The target is a DUF3592 domain-containing protein from Granulicella, or possibly a single domain of it. The site is a set of beta strands and adjoining loops, where aromatic side chains lie among polar and charged ones.

Target sequence: MNQPRIRCMSFLFGGISKAMRRRKREQKLAAAVQWPTATAKLLKGVLVDKDELAEGTLAQDRQIEFPYYFSLEEGFFSGYVRSTACSEGEARRLEKQVPEGTEVTVRYNPANPDEGCVLVRDNPGLMFGVWEG

The starting design is a helical minibinder of 74 residues: MSEKAKKLLEEFLEIVKEIAKQKMDTREEKERVAEELHEEAFKLVEKYGNTEENRRVAREAIKEAKKALLRKKQ

Folding the sequences together gives this model.
Amino acid sequence: MNQPRIRCMSFLFGGISKAMRRRKREQKLAAAVQWPTATAKLLKGVLVDKDELAEGTLAQDRQIEFPYYFSLEEGFFSGYVRSTACSEGEARRLEKQVPEGTEVTVRYNPANPDEGCVLVRDNPGLMFGVWEG
Amino acid sequence: MSEKAKKLLEEFLEIVKEIAKQKMDTREEKERVAEELHEEAFKLVEKYGNTEENRRVAREAIKEAKKALLRKKQ
Repeated sequence: MNQPRIRCMSFLFGGISKAMRRRKREQKLAAAVQWPTATAKLLKGVLVDKDELAEGTLAQDRQIEFPYYFSLEEGFFSGYVRSTACSEGEARRLEKQVPEGTEVTVRYNPANPDEGCVLVRDNPGLMFGVWEG
Repeated sequence: MSEKAKKLLEEFLEIVKEIAKQKMDTREEKERVAEELHEEAFKLVEKYGNTEENRRVAREAIKEAKKALLRKKQ
């Protein structure tokens, strides 16, 4: 009913927001393990600001976001995947290592195939961050 | 939605009208349309600014274009 309660609620809302996003991402990743797979093609990467949930140093404040598409009997679907956190300099090297047309395994929700993710376990040897979307 | 994002969407929709005139009878033709939709949308992201909002608008617009042109409907 006084100042400590108000500060406590404000702090809790900020921490809860990030924790809820992390929890939702973890729940999606766990569900995606059971989703069907498809082979998707990556398109040209785009440099973006690092998501707050992506791990990295302060100097690694960027990610490369790769749009992708794949086809099913129903038609064509799309999504995107982000690299691990990187600096701008590291991003130029990564773009050369992951050219447009690179194939990746994606997991998609069969009820809504535009909802998908790219799991590290499905793509050994490729540098990808955990998708958030 | 920002003014740049609105212009991006308006310009992309005109491009989709032109893309919709292409033949899309084969899987290969549909795949080329899918790639072209992505290419044209992200050219506009570069043109109007590489912001989270503009990328989100582009991704949603591509999804809607694919629903209209490249998916089975009943």

Every structure and binding outcome here comes from computation, and none has been measured. Each design makes one mutation in the parent, the best binder up to that point.

What does E39K do? Glu39, on the binder's second helix, sits near another negative charge, target Glu100.

Result: Predicted affinity falls sharply, and the parent stays. Lys39 forms a salt bridge with Glu100 and touches target Leu43, but the binder shifts, and its Glu31 loses hold of target Lys41 and Tyr69. The rearrangement may cost more than the new contacts return.

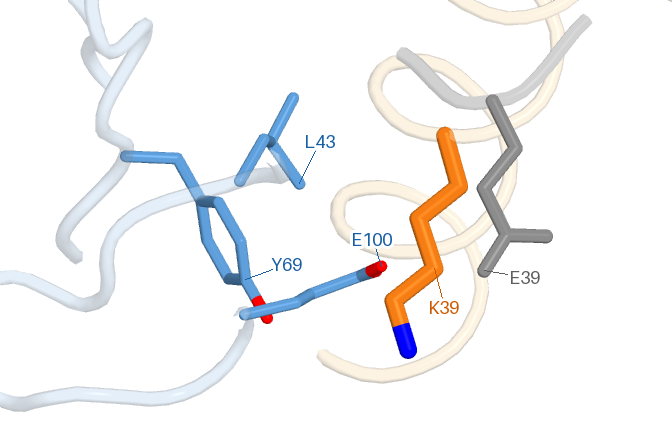
E39K beside target Leu43, Tyr69 and Glu100, with the old side chain gray, the new one orange and target residues blue. Only one of the repeated predictions is pictured each time, with dashes for its possible hydrogen bonds; the discussion ignores those that don't recur across predictions.

How does R27Q fare? Arg27, earlier in the same helix, hydrogen-bonds to target Ser71.

Result: The calculation favors it, and this design becomes the parent. Gln27 keeps the hydrogen bond and also rests against target Phe76, while binder Arg71 gains contact with target Gly75. The added packing is a plausible reason.

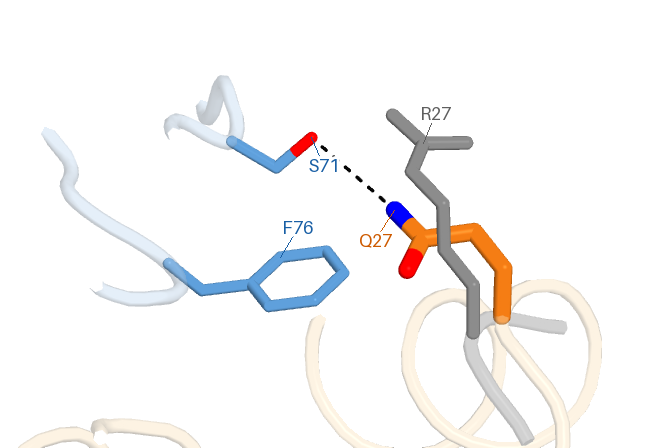
R27Q with target Ser71 and Phe76.

What about K66L? Lys66, on the binder's third helix, lies against target Phe76.

Result: Predicted affinity rises, and K66L is carried forward alongside R27Q. Leu66 touches target Phe76, Phe77 and Ser78, and binder His38 gains a hydrogen bond to Ser78. A branched hydrocarbon probably suits this aromatic patch better than a flexible, charged lysine.

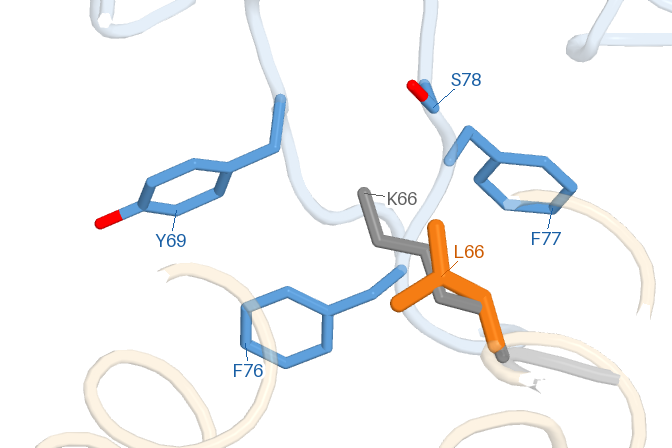
K66L with target Tyr69, Phe76, Phe77 and Ser78.

What happens when F42Y adds a hydroxyl? Binder Phe42, in the second helix, sits on target Val46 and Pro67.

Result: The mutation is predicted to be neutral and is not kept. Tyr42 retains both contacts and hydrogen-bonds to target Glu65. That bond may only repay the cost of taking polar groups out of water.

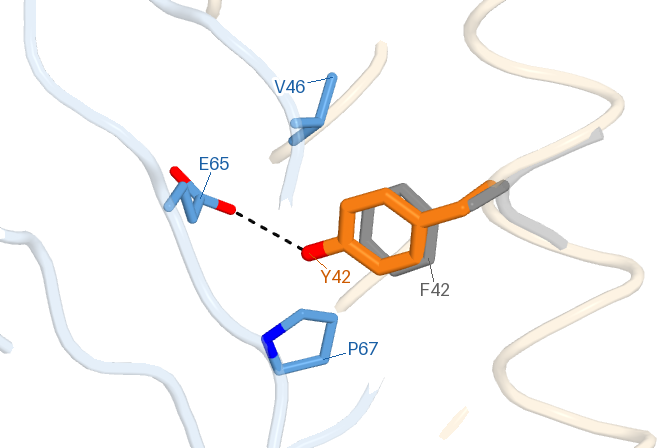
F42Y with target Val46, Glu65 and Pro67.

How does R71F affect the binder's tail? Arg71 touches target Gly75 and Phe77, hydrogen-bonds to the Phe76 backbone and forms a salt bridge with Asp114.

Result: Predicted affinity holds about level, so the parent stands. Phe71 lies against target Glu74, Gly75 and Phe77. Arginine's polar links disappear, as do hydrogen bonds from binder Leu70 and Lys72 to the backbone of target Phe76 and Glu73. The ring's packing may offset these losses.

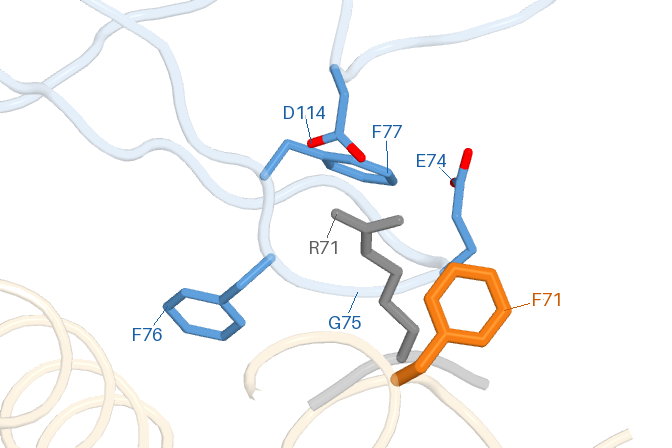
R71F with target Glu74, Gly75, Phe76, Phe77 and Asp114.

What comes of E35L? Glu35, in the binder's second helix, leans on target Tyr69 and hydrogen-bonds to it.

Result: The calculation has no real preference, and Glu35 stays. Leu35 trades the hydrogen bond for nonpolar contact with target Leu43 and Tyr69, while binder Glu31 picks up a bond to Tyr69. The exchange appears even.

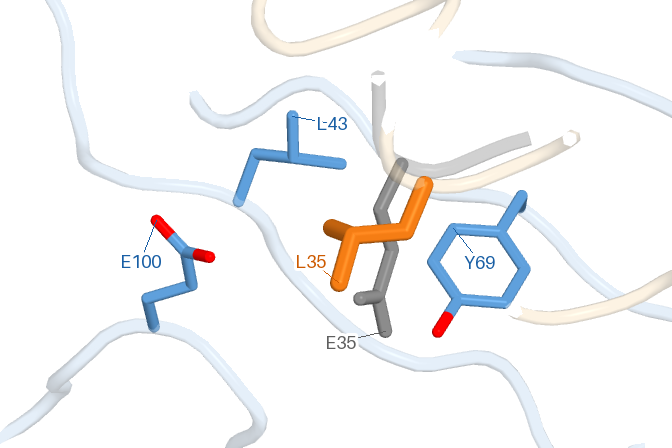
E35L with target Leu43, Tyr69 and Glu100.

And H38M, one turn along? Binder His38 touches target Leu43 and hydrogen-bonds to Ser78.

Result: This is predicted to be neutral, leaving the parent in place. Met38 spreads across target Leu43, Pro67, Tyr68, Tyr69 and Ser78. Broader contact perhaps just balances the lost hydrogen bond.

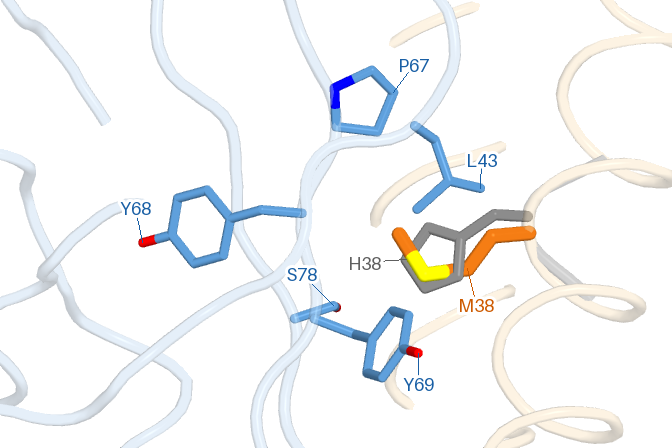
H38M with target Leu43, Pro67, Tyr68, Tyr69 and Ser78.

What does Q27I change? Binder Gln27 bonds to target Ser71 and rests against Phe76.

Result: Predicted affinity is about the same, and glutamine is retained. Ile27 keeps only the Phe76 contact, which suggests that the Ser71 hydrogen bond is dispensable.

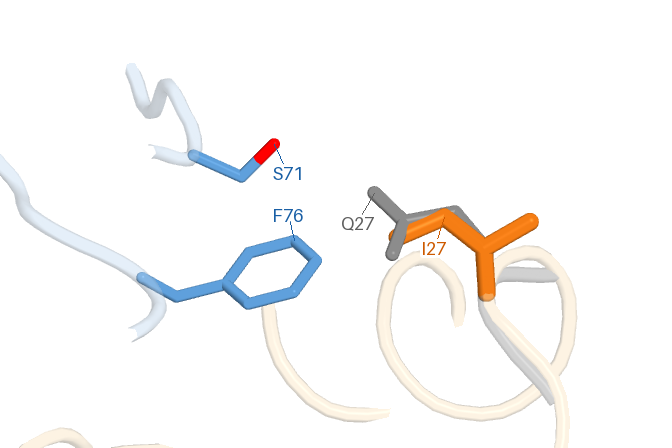
Q27I with target Ser71 and Phe76.

How does N50D fare? Asn50, in the loop between the binder's second and third helices, hydrogen-bonds to the backbone of target Leu47.

Result: The calculation neither favors nor disfavors it, and it is set aside. Asp50 only grazes target Val46 and Leu47, and binder Phe42 loses contact with Val46. These interactions seem to contribute little.

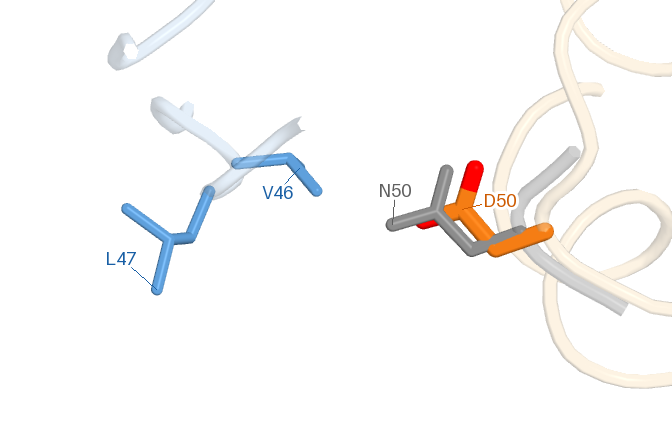
N50D with target Val46 and Leu47.

What if R59S shortens a side chain on the third helix? Binder Arg59 forms a salt bridge with target Glu65 and lies against Tyr80.

Result: The predicted effect is neutral, so Arg59 remains. Ser59 hardly reaches Tyr80, but binder Arg55 and Arg56 now pair with Glu65, probably covering for the missing charge.

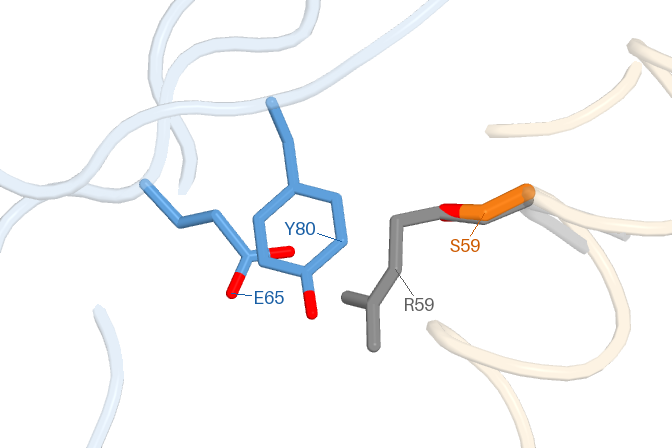
R59S with target Glu65 and Tyr80.

What about Q27W? It puts a large ring where binder Gln27 meets target Ser71 and Phe76.

Result: Predicted affinity scarcely moves, and the parent is unchanged. Trp27 also bonds to Ser71 and touches Phe76. Glutamine, isoleucine and tryptophan all reach Phe76, which the original arginine did not, so that contact or the removal of positive charge may be what counts.

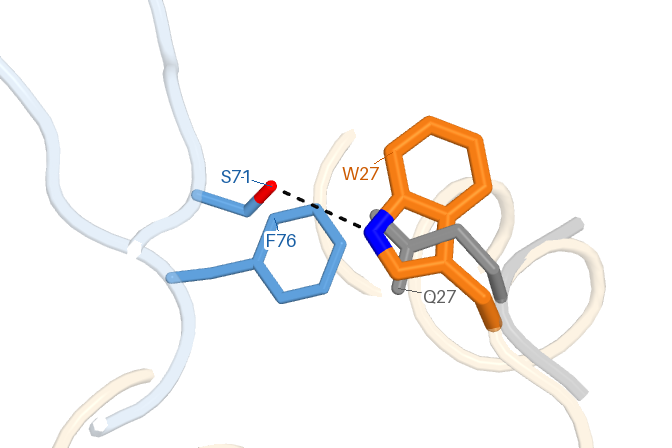
Q27W with target Ser71 and Phe76.

What does L70V do in the tail? Binder Leu70 touches target Phe76, and their backbones share a hydrogen bond.

Result: It is predicted to be neutral and is not adopted. Val70 preserves both interactions. A backbone bond needs no particular side chain, and the smaller one apparently covers the ring well enough.

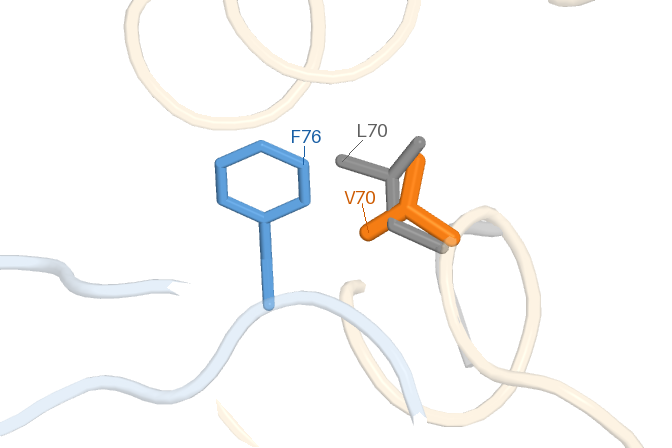
L70V with target Phe76.

How does R59Y compare with the parent? A ring replaces binder Arg59, which contacts target Glu65 and Tyr80.

Result: The calculation puts the two about level, and arginine stays. Tyr59 hydrogen-bonds to Glu65 and nestles against it, target Pro67 and Tyr80, while binder Arg55 takes over the salt bridge. As with serine, a neighbor may be buffering the change.

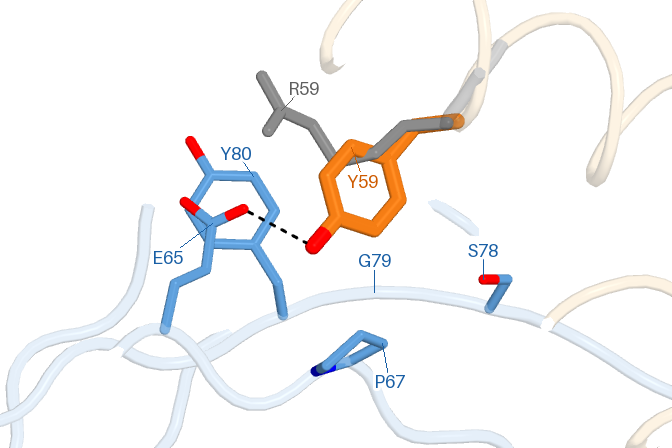
R59Y with target Glu65, Pro67, Ser78, Gly79 and Tyr80.

What follows from K72T? Lys72, in the binder's tail, lies along target Glu73 and Glu74, bonds to both backbones and forms a salt bridge with Glu73.

Result: Predicted affinity is essentially unchanged, and Lys72 is kept. Thr72 gives up Glu73 but still bonds to the Glu74 backbone. The salt bridge may be worth little, as is common where water can reach the charges.

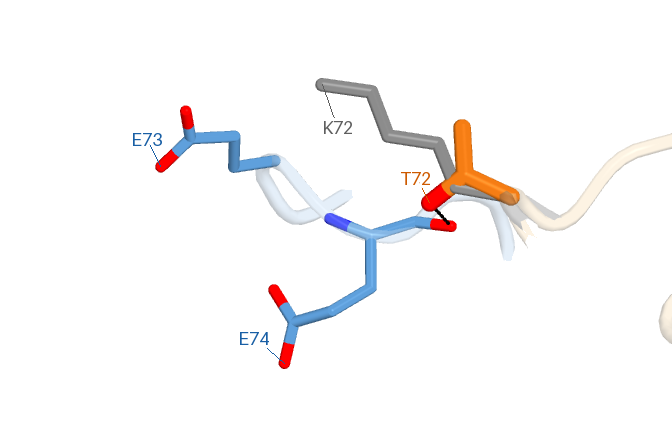
K72T with target Glu73 and Glu74.

What happens when K30D reverses a charge on the second helix? Binder Lys30 rests on target Phe76.

Result: The reversal is predicted to be neutral and is not carried forward. Asp30 still touches Phe76, although the binder's tail loses contact with target Gly75 and its salt bridge to Glu73. Charge at position 30 seems unimportant.

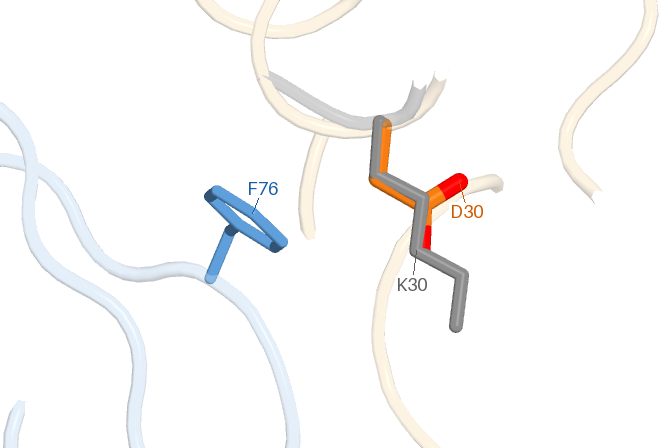
K30D with target Phe76.

How does R71Q fare? Binder Arg71 touches target Gly75 and Phe77, bonds to the Phe76 backbone and pairs with Asp114.

Result: The calculation is indifferent, and the parent stands. Gln71 keeps all of these except the salt bridge, while binder Lys72 loses its bond to the target Glu73 backbone. Together with R71F, this suggests that pairing with Asp114 is optional.

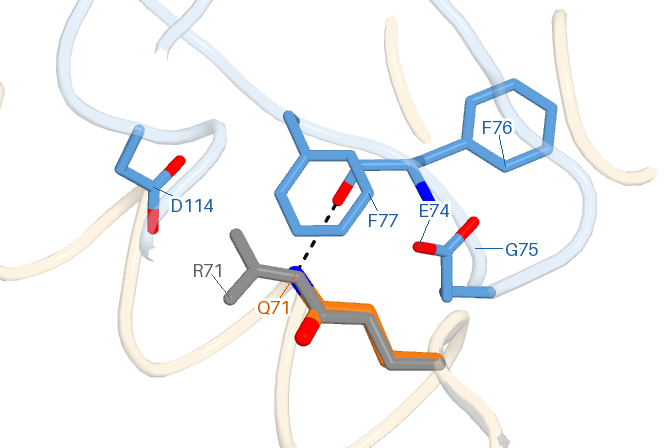
R71Q with target Glu74, Gly75, Phe76, Phe77 and Asp114.

The best design overall is R27Q/K66L. The calculation strongly favors it over the start, and its interface is predicted with confidence.

Final sequence: MSEKAKKLLEEFLEIVKEIAKQKMDTQEEKERVAEELHEEAFKLVEKYGNTEENRRVAREAIKEALKALLRKKQ

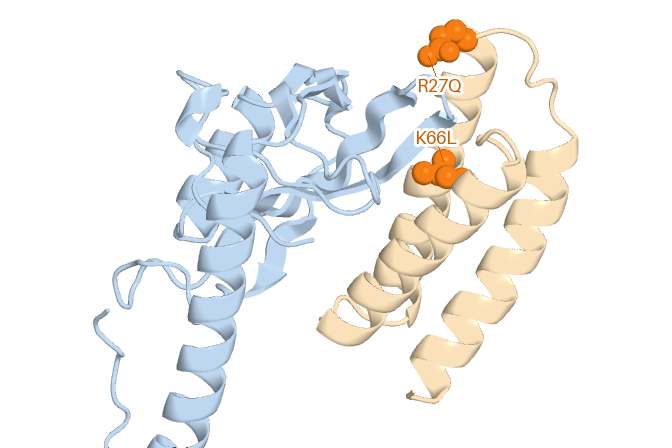
The final complex, with the target pale blue, the binder pale orange and the R27Q/K66L side chains as orange spheres.

The predictions favor a binder that surrounds target Phe76 and its neighbors. The gains come from a hydrophobic leucine at binder position 66, reaching target Phe76, Phe77 and Ser78, and from an uncharged residue at position 27 that touches Phe76, whether glutamine, isoleucine or tryptophan. Binder positions 30, 31, 34 and 70 complete the cluster around that ring.

Nearby, binder positions 35, 38 and 42 cover target Tyr69, Leu43, Val46 and Pro67. Polar and nonpolar side chains are both tolerated at 35 and 38, and either phenylalanine or tyrosine at 42. The tail pairs with the target backbone through positions 70 and 72, and the salt bridges from 59, 71 and 72 can each be given up at little predicted cost.

The change to avoid is lysine at binder position 39, where an attractive charge pair comes with a shifted pose and lost contacts from binder Glu31 to target Lys41 and Tyr69. The predictions favor keeping that arrangement intact and fitting uncharged side chains against the target's Phe76 patch.